Swapping residues in an antibody Fv against ferredoxin III

The target is bacterial ferredoxin III: MTTFTVKLPGGADWTPQFVGQINEDKCIGCGRCFKVCGRDVLALVGINDEGQRIAVDPDDDEDEEYERKIMTIANRDNCIGCEACSRICPKKCYTHGSAQV

The starting Fv, with its heavy chain (HC) and light chain (LC) each numbered sequentially: VH: QVQLQESGPGLVKPSETLSLTCTVSGGSEKKKRYKITWIRQSPGKGLEWIGHIYQSGRTNYNPSLKSRLTISIDTSKTQFSLKLSSVTAADTAIYYCVRQELSEISYIWGQGTMVTVSS VL: DIQMTQSPSSLSASVGDRVTITCQASQDIDTDLNWYQQKPGKAPKLLIYDADSLQTGVPSRFSGSGSGTDFTFTISSLQPEDIATYFCQHDDPRFWAFGGGTKVEIK

A model of the two together, with the target as the first chain:
Amino acid sequence: MTTFTVKLPGGADWTPQFVGQINEDKCIGCGRCFKVCGRDVLALVGINDEGQRIAVDPDDDEDEEYERKIMTIANRDNCIGCEACSRICPKKCYTHGSAQV
Amino acid sequence: QVQLQESGPGLVKPSETLSLTCTVSGGSEKKKRYKITWIRQSPGKGLEWIGHIYQSGRTNYNPSLKSRLTISIDTSKTQFSLKLSSVTAADTAIYYCVRQELSEISYIWGQGTMVTVSS
Amino acid sequence: DIQMTQSPSSLSASVGDRVTITCQASQDIDTDLNWYQQKPGKAPKLLIYDADSLQTGVPSRFSGSGSGTDFTFTISSLQPEDIATYFCQHDDPRFWAFGGGTKVEIK
């Protein structure tokens, strides 16, 4: 087992840090990570009164129906390990990790 | 620009009910998710969380005040009320309402209103 | 039920001094801690959110650190306009908890 590493065109090594988990208890549903990702990794959901997760359009001008919205991982395999979502998150919700090959 | 204005009587007699209103005005055409939080501050005790109310009307109260406390929202959802019954001198404070955005790091404070409990 | 213990309750320092204020939570609150500045006659103003993140428009001499139960607020070089009372605040979805405050004066 070896850590997945990429050699960049200039010769430097880079070890991508793929999305691990989102701390849902800290997430405020701000959508910053969704906007910066751009690779369809993430999806915003609203939590209704029954605790059900309902997909919501992050670009819709909010309605007050959902007191709680959270970001979720919808397409994990689209992640390239750039960590942009972690850097822009105002609540430090993300873990990231390397991959083994 | 969202603005908050506290209003109510500045003087309340002991054993009566303190009643304040927080009026939320301004803002964009976009619907925003927020809650209104009531805070009070006295010279001896600093800042004290009273409770909050969501736009749905759901509330959470400070346990030490819960038995005397009602926070409510009007049907227009632009006015939020605080009622504290059976007041004593210990309830003398500056009362603030604070709008906390639920999807942003944003806390919008009113300017505060002084309430004195005295006979 | 979470309690915040802030120290010191007051301090005096000279212009240019490094000022450090601490805040301790009665249980693990991860990084859900804010720091506020309050000047006389004014509402509190948010300086630091989520333990260490500087609010927009706040001078870089203000900083925060910590996680779990122990948090530190620092003014790297005290200025005359920094005379104020400073509060830590835990922001939980169900309640807020404030520290007792630290009054900062210039000697």
């Amino acid at each position: 087992m070896t850590t997945f590493t990429v050699k960049l065109p200039g010769g430097a090594d880079w070890t991508p840090q793929f999305v691990g988990q989102i701390n849902e208890d800290k997430c405020i549903g701000c959508g910053r990570c969704f906007k910066v990702c751009g690779r369809d990794v993430l999806a915003l959901v609203g939590i209704n009164d029954e605790g059900q997760r309902i997909a919501v359009d992050p670009d819709d001008d909010e309605d007050e129906e959902y007191e709680r919205k959270i970001m979720t991982i919808a397409n994990r395999d689209n992640c390239i390990g750039c960590e942009a979502c972690s850097r822009i998150c105002p609540k430090k919700c993300y873990t990231h990790g390397s991959a083994q090959v | 620009q969202v603005q908050l204005q506290e209003s109510g009587p500045g003087l309340v007699k002991p054993s009566e009910t303190l009643s304040l209103t927080c009026t939320v005005s301004g803002g964009s055409e976009k619907k925003k998710r927020y809650k209104i939080t009531w805070i009070r501050q006295s010279p001896g005790k600093g800042l004290e969380w009273i409770g909050h109310i969501y736009q749905s009307g759901r509330t959470n109260y400070n346990p030490s005040l819960k038995s005397r406390l009602t926070i409510s929202i009007d049907t227009s959802k632009t006015q939020f009320s605080l009622k504290l019954s059976s007041v004593t001198a210990a309830d003398t404070a500056i009362y603030y309402c604070v709008r906390q955005e639920l999807s942003e790091i944003s806390y919008i404070w009113g300017q505060g209103t002084m309430v004195t409990v005295s006979s | 039920d979470i309690q915040m213990t802030q120290s010191p309750s007051s301090l005096s320092a000279s212009v240019g001094d490094r000022v450090t204020i601490t805040c301790q939570a009665s249980q693990d609150i991860d990084t859900d801690l804010n720091w506020y500045q309050q000047k006389p006659g004014k509402a509190p103003k948010l300086l630091i959110y989520d333990a260490d993140s500087l609010q927009t428009g706040v001078p870089s001499r203000f900083s925060g650190s910590g996680s779990g139960t122990d948090f530190t607020f620092t003014i790297s070089s005290l200025q005359p306009e920094d005379i104020a009372t400073y509060f830590c605040q835990h922001d939980d979805p169900r309640f807020w908890a404030f520290g007792g405050g630290t009054k900062v004066e210039i000697k």

All structures here are computed, and every binding outcome comes from a prediction, not a measurement.

Versus the parent (the best design so far, here the starting Fv), HC L102K is predicted to bind far worse. The CDR-H3 leucine only grazes target I28 and E67, and with lysine the complex cannot be placed reliably. A positive charge near a glutamate sounds attractive, but the site may not repay the cost of stripping water from it. The parent stays.

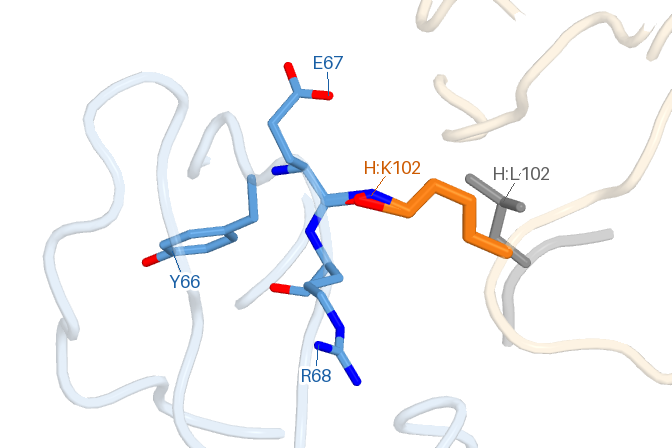
HC L102K beside target Y66, E67 and R68, with the old side chain gray, the new one orange and target residues blue. Only one of the repeated predictions is pictured each time, with dashes for its possible hydrogen bonds; the text follows the consensus of the predictions, so the two can differ.

For HC Y54L with LC S53Y, the computed effect on binding is about flat. The LC tyrosine improves on serine's faint contact with target K92, packing against P90 and K92 and hydrogen bonding to the C89 backbone. Meanwhile, the HC leucine gives up most of the old ring's packing on target E67, and HC S56 loses its hydrogen bond there. Gain and loss may cancel, and neither swap is kept.

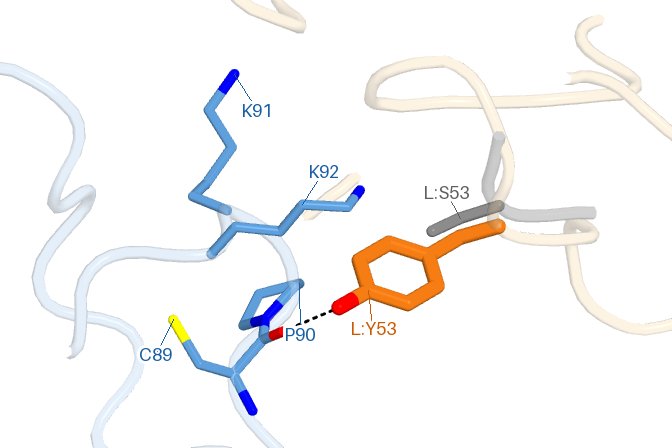
LC S53Y with target C89, P90, K91 and K92.

HC L102S is predicted to disfavor binding, so it is dropped. Serine brushes target I28 and E67 just as leucine does, but HC I105 stops packing on target P90 and HC R33 leaves target K69. Although LC S53 gains a hydrogen bond to target K92, the small polar residue may give CDR-H3 less support.

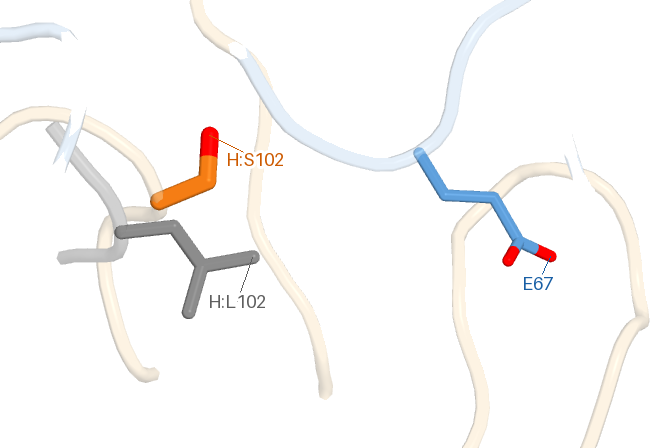
HC L102S next to target E67.

Relative to the parent, HC Y54R with LC D50F seems, in the model, to strongly disfavor complex formation. In the parent, HC Y54 lies against target E67, while LC D50 in CDR-L2 forms salt bridges with target K26, K91 and K92. The variant has no trustworthy pose and is discarded. Replacing the lysines' shared counter-charge with a phenyl ring is a plausible cause, though the pair cannot be separated here.

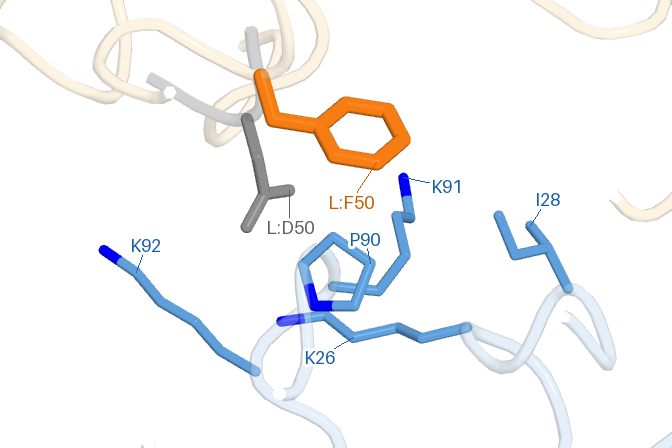
LC D50F with target K26, I28, P90, K91 and K92.

The LC P93R variant performs better than the parent in the prediction. The CDR-L3 proline has no lasting target contact, whereas arginine reaches out to hydrogen bond with the target D25 backbone and pack against R68. HC R33 also leaves the like-charged target K69 and bonds to the E64 backbone. These gains apparently outweigh having two arginines close together, and this becomes the parent.

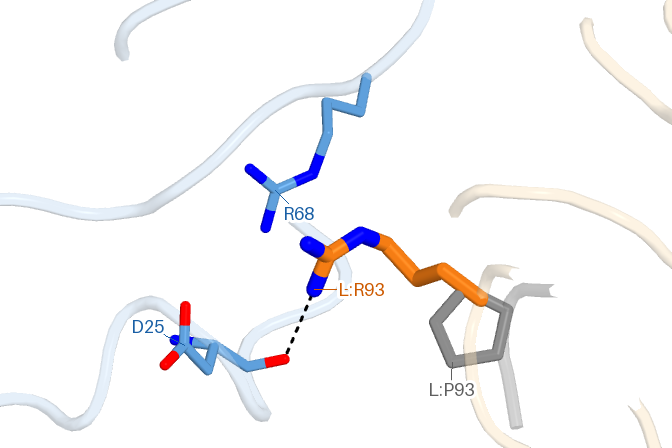
LC P93R with target D25 and R68.

Should the binder carry LC D30E and LC D50L, its predicted affinity falls sharply. The glutamate preserves the aspartate's packing and salt bridge with target K26. The leucine packs on target P90 and K91 but cannot replace the salt bridges of LC D50. LC T31 also loses its hydrogen bond to target K26, and LC Y49 comes off target P90. The missing charge is the likelier culprit, and both swaps are left behind.

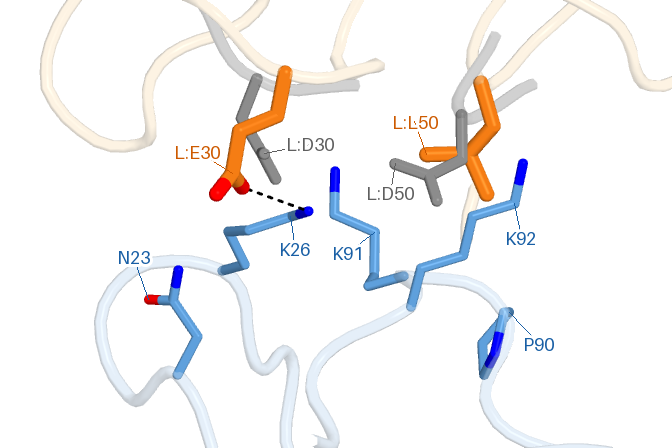
LC D50L and LC D30E with target N23, K26, P90, K91 and K92.

Versus the parent, HC K31E with LC T31W is expected to bind much worse. HC position 31 only skims target E62 either way, though it now brings a negative charge to an acidic loop. Tryptophan turns the threonine's hydrogen bond to target K26 into packing, while LC D32 loses its salt bridge to target K91 and LC Y49 leaves P90. A new salt bridge from HC E104 to target R32 doesn't rescue it. Repulsion, bulk or both could be responsible, and the parent stays.

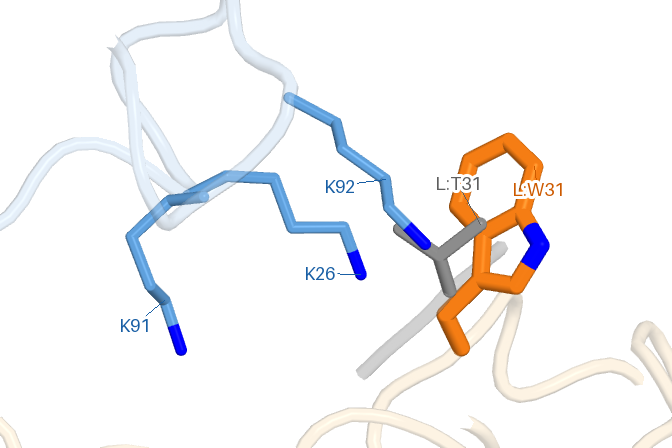
LC T31W with target K26, K91 and K92.

The computed outcome for HC R58S is essentially flat. The CDR-H2 arginine packs on target E67 and forms a salt bridge with it, and serine offers a hydrogen bond instead. A neutral donor seems sufficient here, but the swap isn't carried forward.

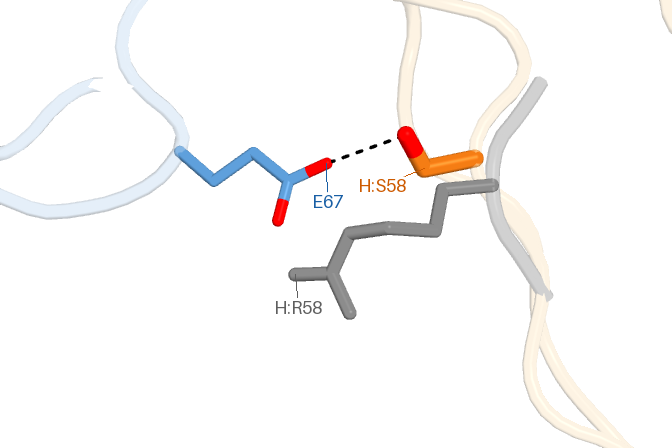
HC R58S next to target E67.

HC K31S in CDR-H1 has a roughly neutral influence on predicted binding. Lysine scarcely reaches target E62, and serine makes only glancing contact with D61, E62 and E64. Elsewhere, HC L102 settles against target E67 while HC R33 loses its bond to the E64 backbone. The lysine's charge appears to add little in this parent, which is retained.

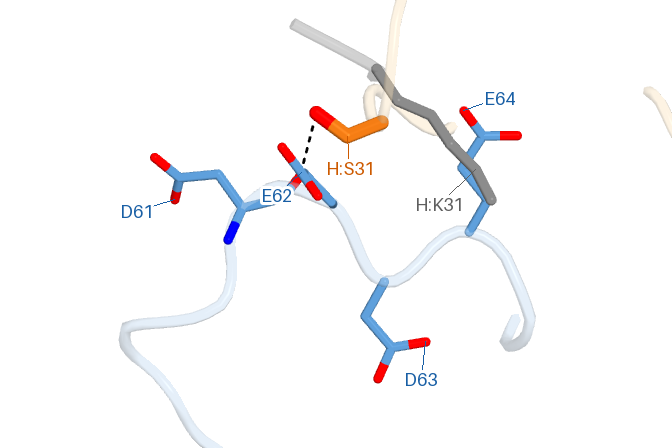
HC K31S with target D61, E62, D63 and E64.

Relative to the parent, HC S56N with HC L102M seems to leave modelled complex formation about unchanged. Asparagine loses the serine's hydrogen bond to target E67. Methionine keeps leucine's light contact with target I28 and E67 and also grazes R68, so another sizeable nonpolar residue looks acceptable there. Neither swap is adopted.

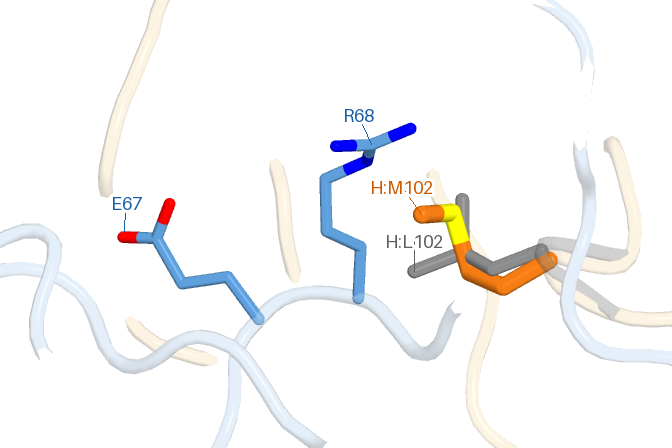
HC L102M with target E67 and R68.

Against the target, the HC L102R variant is predicted to perform worse than the parent. Arginine replaces leucine's slight contacts with hydrogen bonds to the backbone of target Y66 and E67, so the contacts alone don't explain the decline. Taken with lysine, serine and methionine, the result suggests that this position prefers a hydrophobic side chain. Leucine stays.

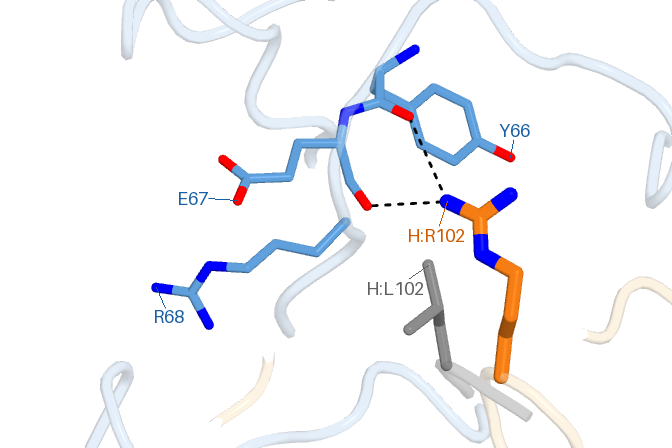
HC L102R with target Y66, E67 and R68.

With HC R33H and HC I105V, the binder's computed affinity falls. HC R33 has a salt bridge to target E64 and hydrogen bonds to the E64 and Y66 backbone, but the shorter, mostly neutral histidine only packs on Y66. Valine, a carbon smaller than isoleucine, nearly loses touch with target I28. New links from LC S53 to target K92 and LC R93 to target D25 don't compensate. Lost reach at either position could be the reason, and both swaps are dropped.

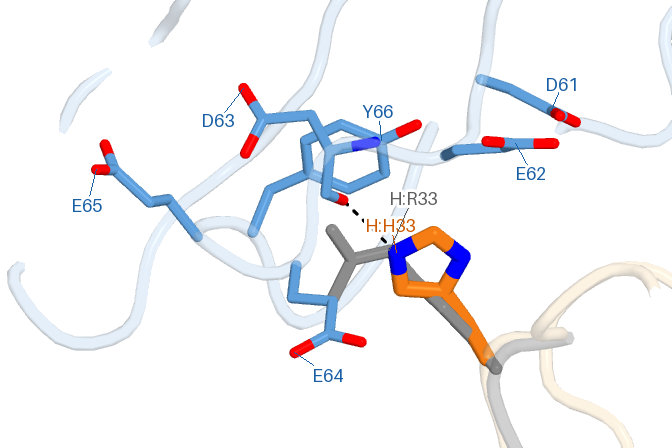
HC R33H with target D61, E62, D63, E64, E65 and Y66.

Versus the parent, LC D50Y is predicted to bind far worse. The aspartate ties together target K26, K91 and K92, and with tyrosine no dependable pose emerges. Since this swap comes alone, it shows that changing this position is enough to upset the modelled complex. A hydroxyl on a bulky ring is apparently no substitute for a carboxylate, so the aspartate remains.

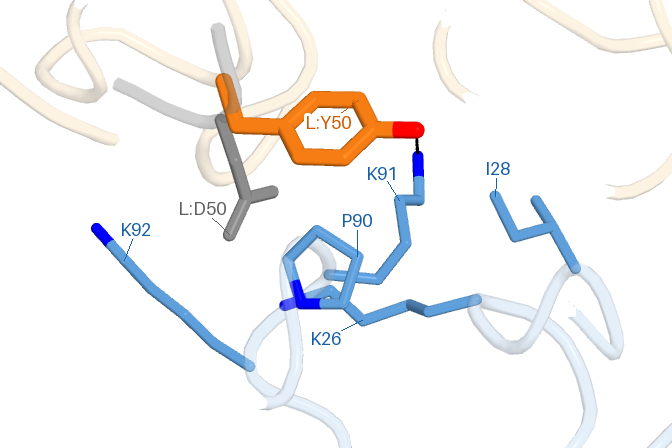
LC D50Y with target K26, I28, P90, K91 and K92.

For LC R94Y with LC F95S, the computed outcome is positive for binding. Neither CDR-L3 position holds a steady target contact before or after. The differences appear in CDR-H1, where HC K31 now packs on target D63 and uses its backbone to hydrogen bond with D63 and the E64 backbone, while HC R33 lets go of target Y66. The effect is presumably indirect, perhaps through how the Fv sits, and neither swap can be credited alone. This pair joins the parent.

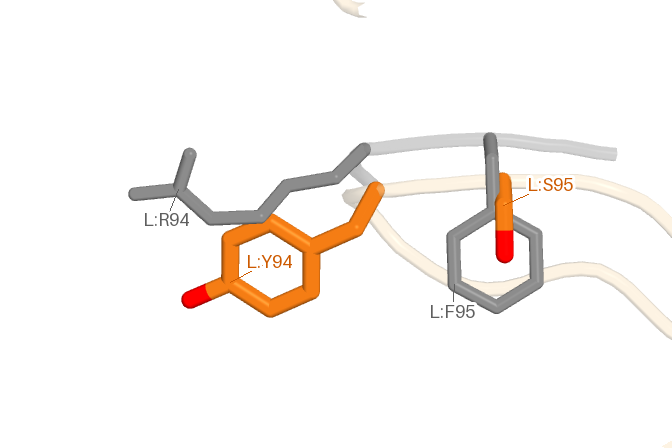
LC R94Y and LC F95S, with no target residue close enough to be drawn.

HC Y54P with LC D50E has little net influence on predicted binding. Glutamate keeps the salt bridges to target K26 and K91, though it only packs against K92. Proline loses most of the tyrosine's contact with target E67, and HC K31 releases target D63 and E64, while HC R33 and HC I105 gain packing on target Y66 and K91, respectively. This is the only tolerated replacement of LC D50 and the only acidic one, which points to charge as the requirement. The parent is kept.

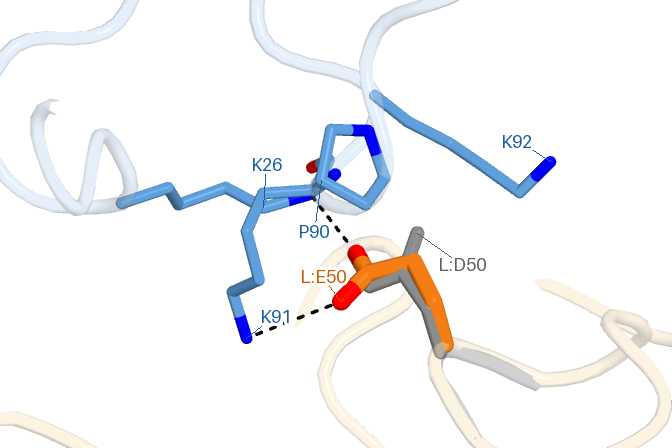
LC D50E with target K26, P90, K91 and K92.

The best design overall carries LC P93R, LC R94Y and LC F95S, and is predicted to bind far better than the start, with a confidently modelled interface: VH: QVQLQESGPGLVKPSETLSLTCTVSGGSEKKKRYKITWIRQSPGKGLEWIGHIYQSGRTNYNPSLKSRLTISIDTSKTQFSLKLSSVTAADTAIYYCVRQELSEISYIWGQGTMVTVSS VL: DIQMTQSPSSLSASVGDRVTITCQASQDIDTDLNWYQQKPGKAPKLLIYDADSLQTGVPSRFSGSGSGTDFTFTISSLQPEDIATYFCQHDDRYSWAFGGGTKVEIK

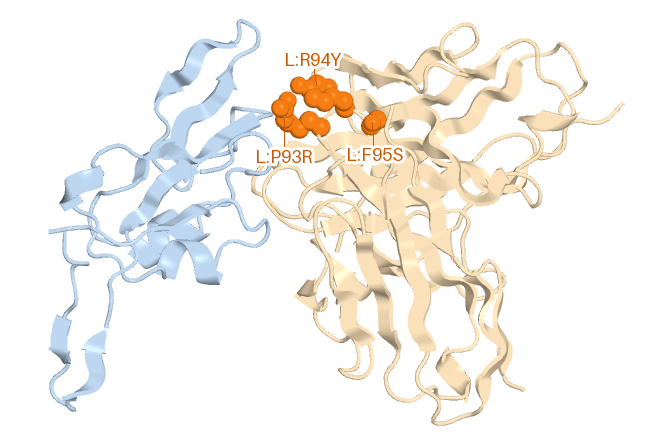
The final complex, with the target pale blue, the binder pale orange and side chains that differ from the start as orange spheres.

The predictions favor, above all, acidic side chains facing target K26, K91 and K92. LC position 50 is central and takes aspartate or glutamate, backed by LC D30, D32 and D52 and the small polar LC T31. Every variant with a nonpolar or aromatic residue at LC 50 fares far worse, as does the one with tryptophan at LC 31 and glutamate at HC 31. Arginine at LC 93 usefully extends the interface to target D25 and R68, and the LC Y94 and S95 pair helps without touching the target.

Along the target's acidic stretch from D61 to E67, the models favor basic residues and hydrogen bond donors, with HC K30 pairing with D61 and HC K31 and R33 holding the loop. HC positions 54, 56 and 58 around target E67 are more forgiving. HC I105 and LC Y49 supply nonpolar packing at target I28 and P90, and shortening HC 33 and 105 together is best avoided. Finally, keep HC 102 hydrophobic, as leucine or methionine, because serine, lysine and arginine all lower predicted binding there.